User: Which surface of the target does this nanobody cover? The target is a MafI family immunity protein from Mycobacteriaceae.

Target sequence: MSSSELSDVAWDLVEHCRAALSIPELNTAFVRLGVGDYSEAMVVALKSLTRSAGPPLTDQLLARLTSVEQTYHVEREFSELLAAAPRSG

Starting nanobody: QVQLVESGGGMVQPGGSLRLSCAASGFSFVDGAESWVRRAPGKGPEWVSTILQKRKKTYYADSVKGRFTISRDNAKNTLYLQMNSLKPEDTALYYCARVAPSELPHGYLAHWGQGTQVTVSS

A model of the two together, with the target as the first chain:
């Protein structure tokens, strides 16, 4: 996994969602980030936003996630979750 | 050939301190994530702390925040975890994981150490 934008976005996304993650989900997300499983960590984070009343994605974070989706090989589940994720104005 | 050697574990009383080291040989990680992960007996892996050297950011699990400090010595290519105010629940096998950028579809290569045991008991 590149330490550039994919890594940066994955860490920023999980931190954005931190309050919406349950304790087991938070552990899973940070373990995956820590070993470089960035796509899997981002899926955990996005699921929390779809399921709970966590902070919606900002326009900036959404743009970065969209750029990562187009630039890197990410899971189809990531794309589906990104499309469904709540947004702020 | 990359080798990661963890050291600094041991037995310590509650409230004590230990400093864990993770020394790499074979190459230097300048642009990647370096983490400590622990596994207590009968439990799955638990993330402890990560340093992103490029972004100059550190992250900690809530359970260790304020007590543990992750750092890196670039000259020695060594990752550290300073553990203060240790509690019995910190007892675990501590691993370092160091991740380098990759052009593979997953975009990373993870390297793991063998682990160093930390035991906190009264």
């Amino acid at each position: 996994m590149s330490s550039s934008e994919l890594s940066d976005v994955a860490w920023d996304l999980v931190e954005h969602c931190r309050a919406a993650l349950s304790i087991p989900e938070l552990n899973t997300a940070f373990v995956r980030l820590g070993v470089g499983d960035y796509s899997e960590a981002m899926v955990v984070a996005l699921k929390s936003l779809t399921r709970s009343a966590g902070p919606p994605l900002t326009d900036q974070l959404l743009a970065r996630l969209t750029s990562v989706e187009q630039t890197y090989h990410v899971e189809r589940e990531f794309s589906e979750l990104l499309a469904a994720a709540p947004r702020s104005g | 050939q990359v080798q990661l050697v963890e050291s600094g574990g041991g037995m310590v009383q509650p409230g004590g301190s230990l400093r864990l080291s993770c020394a790499a040989s074979g190459f230097s990680f300048v642009d990647g994530a370096e983490s400590w992960v622990r596994r207590a007996p009968g439990k799955g892996p638990e993330w402890v702390s990560t340093i992103l050297q490029k972004r100059k950011k550190t992250y900690y699990a809530d359970s260790v925040k304020g007590r543990f400090t992750i750092s890196r010595d670039n000259a020695k290519n060594t990752l550290y975890l300073q553990m203060n105010s240790l509690k019995p629940e910190d007892t675990a096998l501590y691993y370092c994981a160091r991740v380098a950028p990759s052009e593979l579809p997953h975009g990373y290569l993870a390297h793991w150490g063998q682990g160093t045991q930390v035991t906190v008991s009264s």

Model: It covers a largely helical face near the target's N-terminus, including D8, W11 and the stretch from N27 to G36. Numbering runs sequentially along each chain, not by an antibody scheme. The structures and effects on binding are all computed, so treat them as plausible estimates rather than measurements.

User: Take each change to the binder against the running best, beginning with the starting design. Is it true that T50P would leave predicted binding unaffected?

Model: No, binding is expected to drop. T50, in CDR2, rests against target W11, and the proline variant has no reliable placement. Proline removes a hydroxyl and a backbone NH, which may disturb the strand. T50 stays.

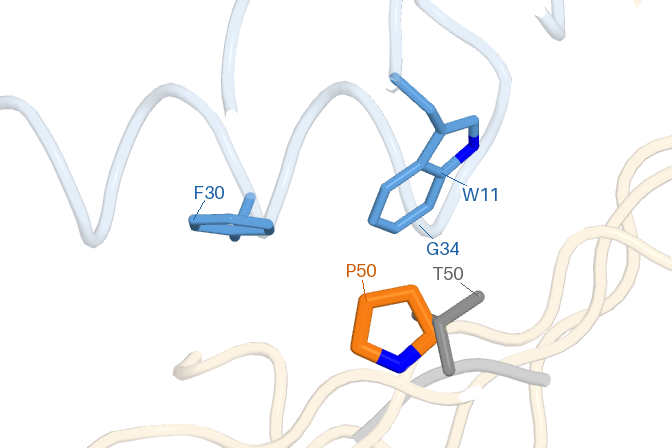
T50P near target W11, F30 and G34, with the old side chain gray, the new one orange and target residues blue. Throughout, dashed lines are the polar contacts of just the one model drawn; a bond that most other predictions lack is treated as absent in the text.

User: Does T50I favour binding or disfavour it?

Model: Disfavours it, by prediction, so threonine stays. This variant cannot be placed with confidence either. Isoleucine keeps threonine's branching but is larger and nonpolar, suggesting that the space beside target W11 suits something small and polar.

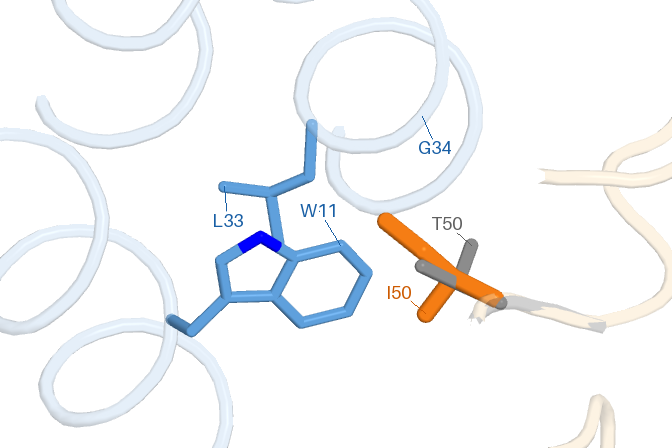
T50I beside target W11, L33 and G34.

User: Rate V99Y as a change to binding.

Model: Most likely harmful, as modelled, and it is dropped. V99 in CDR3 lies against target V35 and G36. The tyrosine variant's position is uncertain, but a large ring may fit poorly so near the target's backbone.

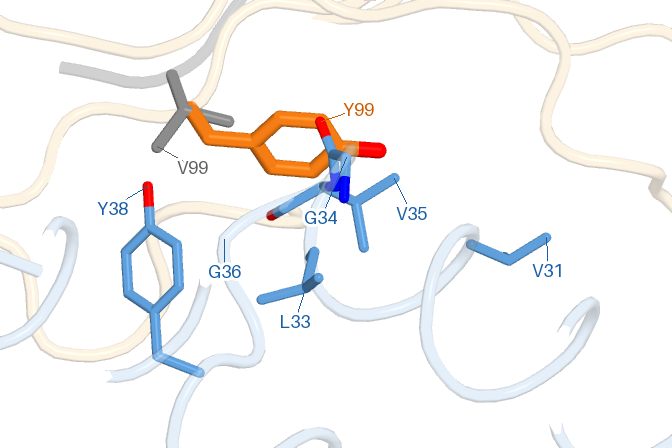
V99Y near target V35, G36 and Y38.

User: Tell me what L52R/K54N does to affinity.

Model: It raises predicted affinity and becomes the running best. In CDR2, R52 keeps leucine's contact with target W11 and adds a salt bridge to target D8. K54 only grazes target S3 and S4, and N54 has no steady partner. Binder R55 loses its bridge to target D12, and binder P101 its packing against target S3. Arginine plausibly helps by combining a long stem for the ring with a charge for the acid, though this step does not separate the two changes.

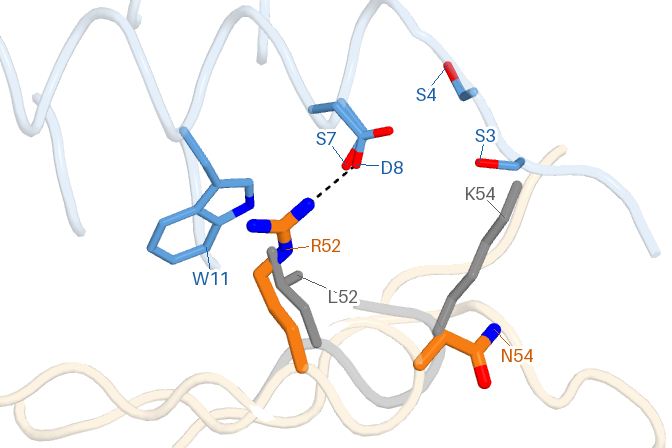
L52R/K54N with target S3, S4, D8 and W11.

User: How would binding shift if the binder took on D31V?

Model: It would probably not shift, the prediction says, so D31 remains. This CDR1 residue only brushes the target's first three residues, and valine makes no lasting contact. Binder W47 gains contact with target L26, to no evident benefit.

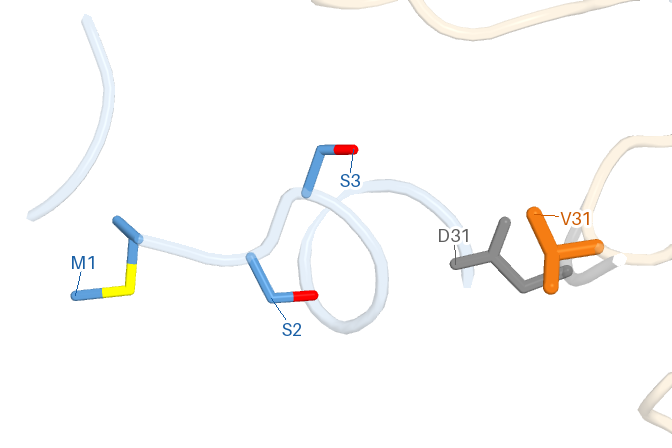
D31V near target M1, S2 and S3.

User: Is it true that K56G would leave binding unaffected?

Model: No, computed binding falls, and K56 is kept. It has no steady target contact and the variant has no dependable placement, so contacts do not explain this. Glycine might make CDR2 too flexible.

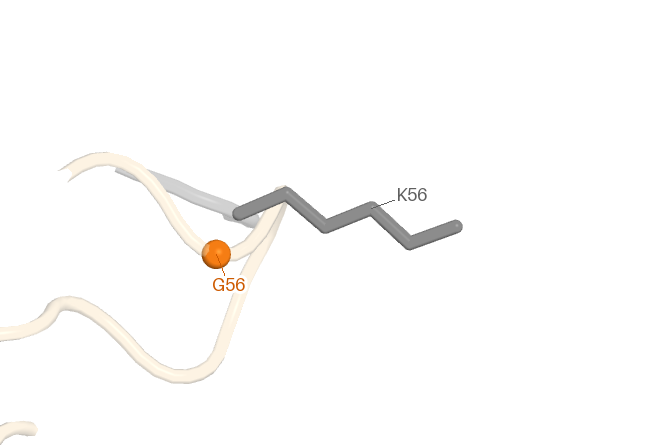
A close view of K56G on the binder.

User: Does A33Q favour binding or disfavour it?

Model: Favours it greatly in the prediction, giving a new running best. A33 in CDR1 has no steady partner. Glutamine lies against target W11 and Y38, hydrogen-bonds to both, and also bonds to the backbone of target L33 and G34. Its amide, both donor and acceptor, seems to satisfy polar groups beyond alanine's reach.

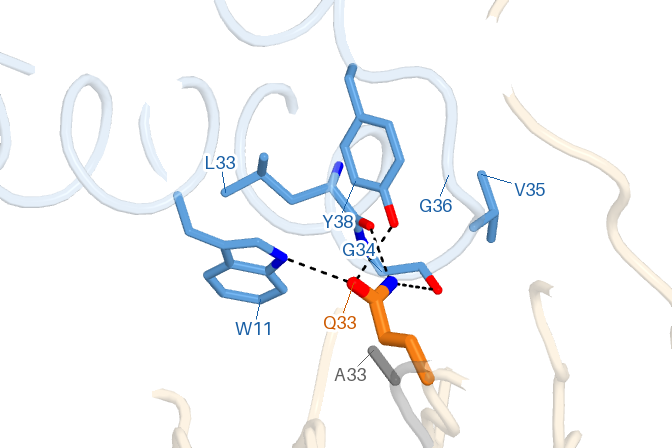
A33Q among target W11, L33, G34 and Y38.

User: How do you rate Q33F?

Model: Very harmful to predicted binding, so Q33 stays. No convincing complex emerges. Phenylalanine might look suited to target W11 and Y38, but it is bulkier and cannot supply glutamine's hydrogen bonds, which probably matter here.

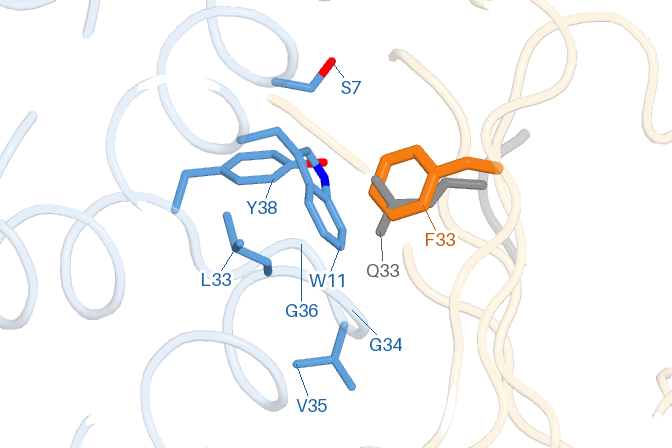
Q33F among target W11, L33, G34 and Y38.

User: Tell me what T50R/H106Y does to affinity.

Model: It sharply lowers expected affinity and is set aside. Binder T50 touches target W11, while H106 in CDR3 has no regular partner, and the variant's contacts are uncertain. Crowding at position 50 would fit the earlier steps, but either change could contribute.

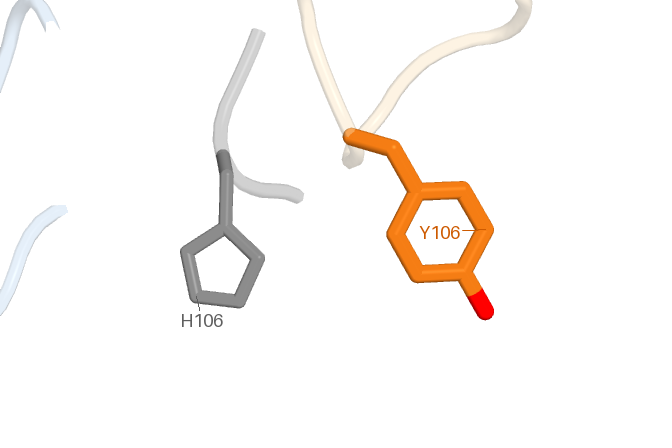
A close view of H106Y on the binder.

User: How would binding shift with R52W?

Model: It is predicted to weaken greatly, so R52 remains. The variant finds no trustworthy position. Tryptophan cannot form the salt bridge to target D8, and its rigid ring may not settle against target W11 as arginine does.

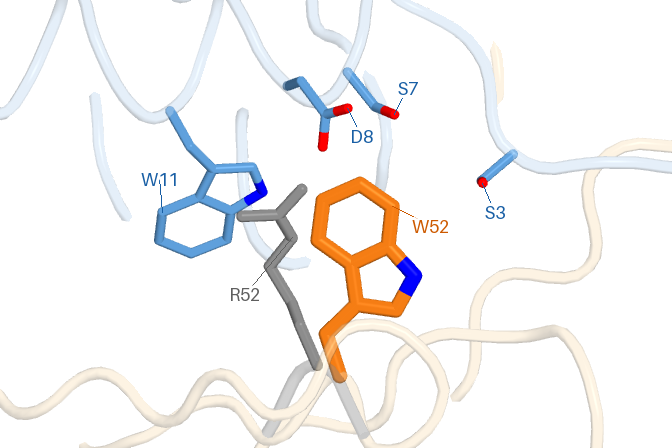
R52W beside target S7, D8 and W11.

User: Would R52P/V99T/S102T leave binding unaffected?

Model: No, modelled binding drops steeply, and none is kept. Without a credible complex, the reasons are inferences: proline removes the charge facing target D8, and threonine puts a hydroxyl where valine meets target V35 and G36. S102 in CDR3 has no steady contact to lose. The blame cannot be divided.

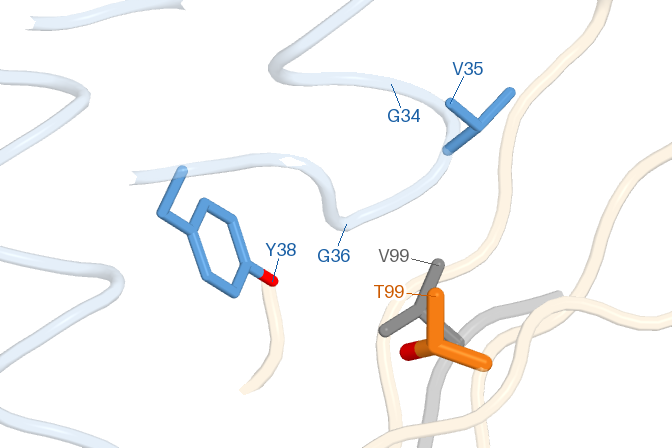
V99T near target V35, G36 and Y38.

User: Does S35L/R52I/Y59W favour binding or disfavour it?

Model: Disfavours it, as computed, and the running best stands. In CDR1, L35 still touches target G34 but lacks serine's hydrogen bond to its backbone. I52 loses the bridge to target D8 and only skims S7 and W11, while W59 in CDR2 leans on target W11 as tyrosine does. Binder Q33 also loses its hold on W11 and its packing against Y38. The lost polar contacts may together account for the decline.

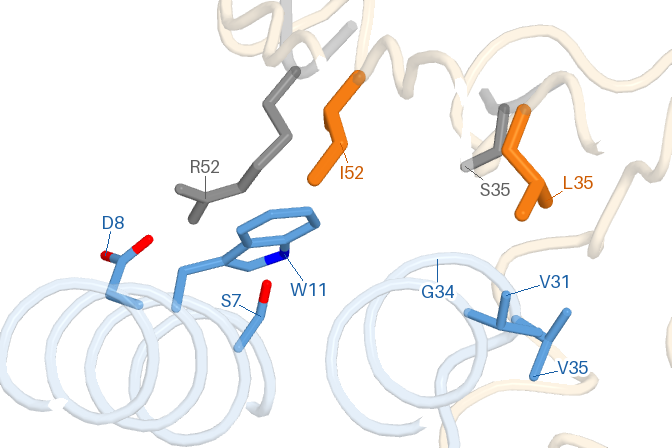
S35L/R52I with target D8, W11 and G34.

User: Rate S35K/S102Q for binding.

Model: Most likely very harmful, going by the prediction, so both are discarded. The variant cannot be positioned reliably. Binder S35 sits against target G34, where lysine may be too long, whereas S102 has no steady partner. That points toward position 35 without isolating it.

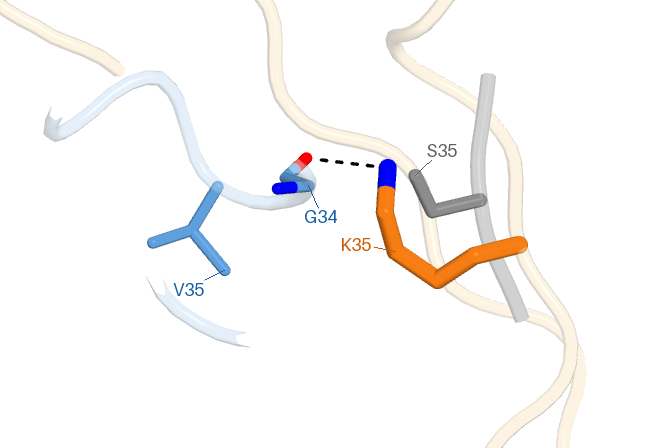
S35K beside target G34 and V35.

User: Tell me what P105Y does to affinity.

Model: It leaves predicted affinity about the same, and P105 stays. Neither residue at this CDR3 position keeps contact with the target, so the ring apparently has nothing to engage.

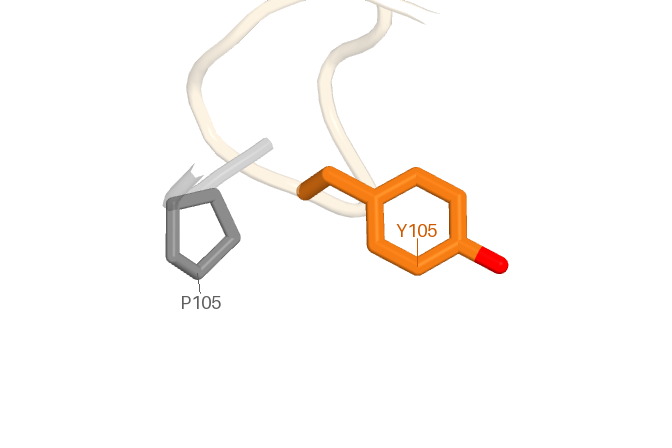
A close view of P105Y on the binder.

User: How would binding shift if the binder took on R52Y/Y108K?

Model: It would likely weaken, as modelled, so the pair is not adopted. Y52 touches target S7 and hydrogen-bonds to W11 and Y38, but gives up the D8 salt bridge. In CDR3, Y108 lies against target G36 and Y38, whereas lysine hardly reaches D37. Binder V99 also loses target G36, and binder Y60 its backbone bond to target R18. The new contacts seem not to repay these losses.

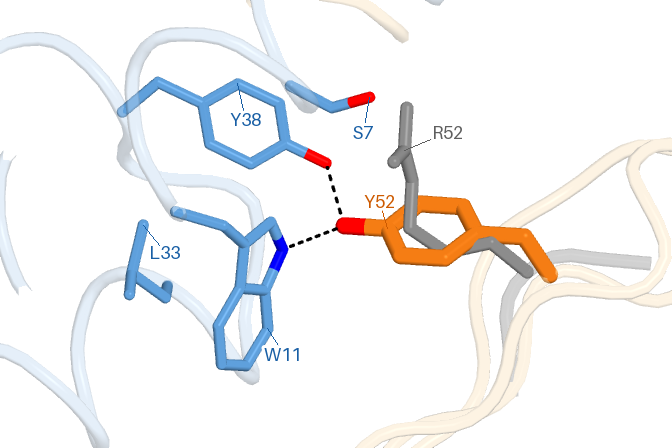
R52Y near target S7, W11 and Y38.

User: Is it true that A110T would leave binding unaffected?

Model: No, binding is predicted to rise, making this the running best. A110 in CDR3 scarcely meets target V35, while threonine presses against it and hydrogen-bonds to its backbone. That small, polar fit appears to outweigh losing binder Y60's backbone bond to target R18.

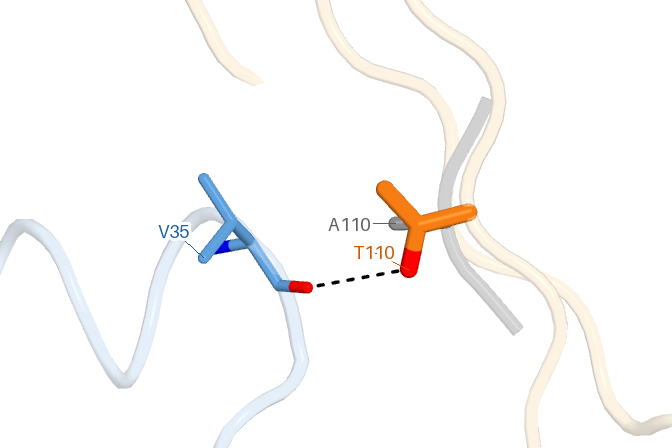
A110T beside target V35.

User: Does G32L/P101V/H106G favour binding or disfavour it?

Model: Favours it, by prediction, and all three join the running best. V101 in CDR3 settles against target S3, which proline only grazes. Previously without steady contacts, position 32 in CDR1 now brushes target S4, S7 and Y38, and position 106 brushes target Y72. Binder N54 gains a hydrogen bond to target D8, and binder Y108 gains contact with target L6. The loops may seat better overall, but no single change can take the credit.

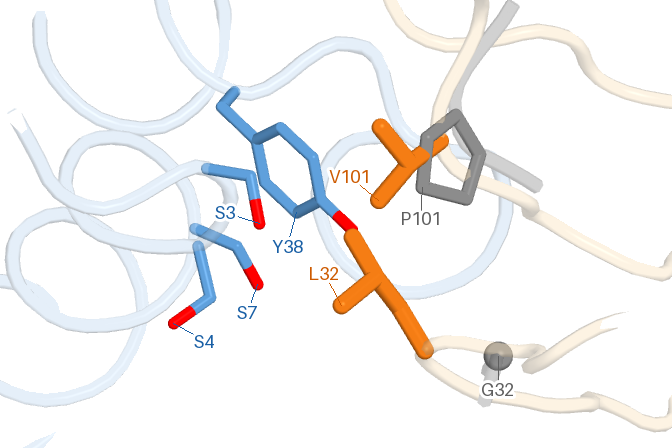
G32L/P101V with target S3, S4, S7 and Y38.

User: Rate Y59R as a change to binding.

Model: Most likely neutral, as computed, so Y59 is retained. Arginine preserves the contact with target W11 and adds a salt bridge to E15, while binder L32 moves against target S4. The contacts do not explain the lack of gain, though the cost of stripping water from charges can cancel a bridge's benefit.

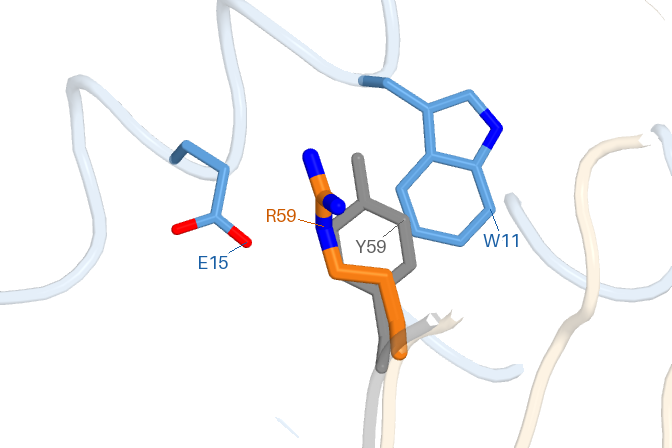
Y59R beside target W11 and E15.

User: Tell me what R55K/V99W does to affinity.

Model: It greatly lowers predicted affinity and is not carried forward. K55 in CDR2 keeps the bridge to target D8, and W99 touches target V35, G36 and Y38 as valine does. Elsewhere, binder Q33 loses its packing against target Y38, and binder N54 and Y108 lose hydrogen bonds to target D8 and the S3 backbone, respectively. Binder E46 does gain contact with target N27. Tryptophan may push its neighbours out of place, although R55K could share the blame.

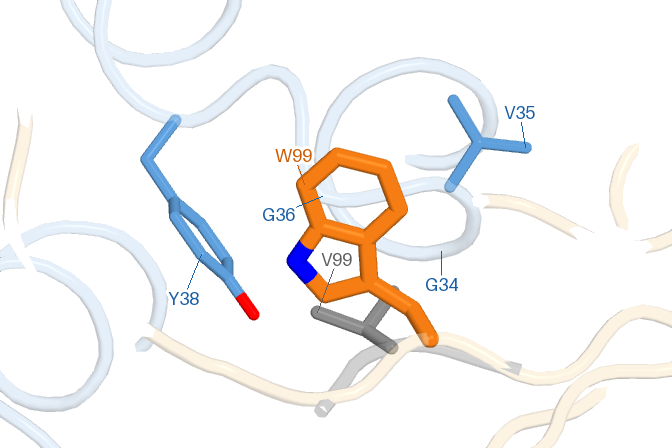
V99W near target V35, G36 and Y38.

User: Which design comes out best overall?

Model: The one carrying G32L/A33Q/L52R/K54N/P101V/H106G/A110T. It is predicted to bind far better than the start, with a confidently modelled interface.

Final sequence: QVQLVESGGGMVQPGGSLRLSCAASGFSFVDLQESWVRRAPGKGPEWVSTIRQNRKKTYYADSVKGRFTISRDNAKNTLYLQMNSLKPEDTALYYCARVAVSELPGGYLTHWGQGTQVTVSS

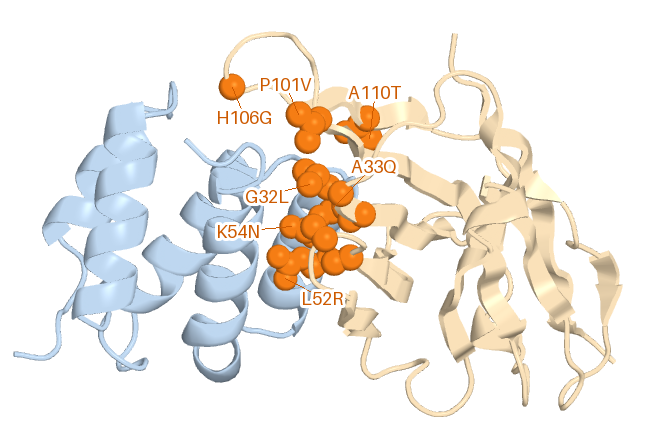
The whole final complex, with the target pale blue, the binder pale orange and side chains that differ from the start as orange spheres.

User: What does this target want from a binder?

Model: The predictions favour glutamine at binder position 33, bonding to target W11, Y38 and the nearby backbone. They favour arginine at 52, spanning target W11 and D8, with binder N54 and R55 also engaging that acid. Position 59 accepts tyrosine or arginine against W11.

Compact side chains appear to suit the close approaches: binder T50 by target W11, S35 and T110 bonding to the backbone of target G34 and V35, and V99 over target V35 and G36. Around them, binder V101 meets target S3, Y108 lies against target L6 and Y38, and framework W47 and W112 cover target F30, V31 and V35.

The predictions argue against phenylalanine at binder position 33, proline or extra bulk at 50, large rings at 99, giving up R52, and glycine at 56. Longer residues at 35 and lysine at 108 also look unfavourable, though that evidence comes only from combined changes.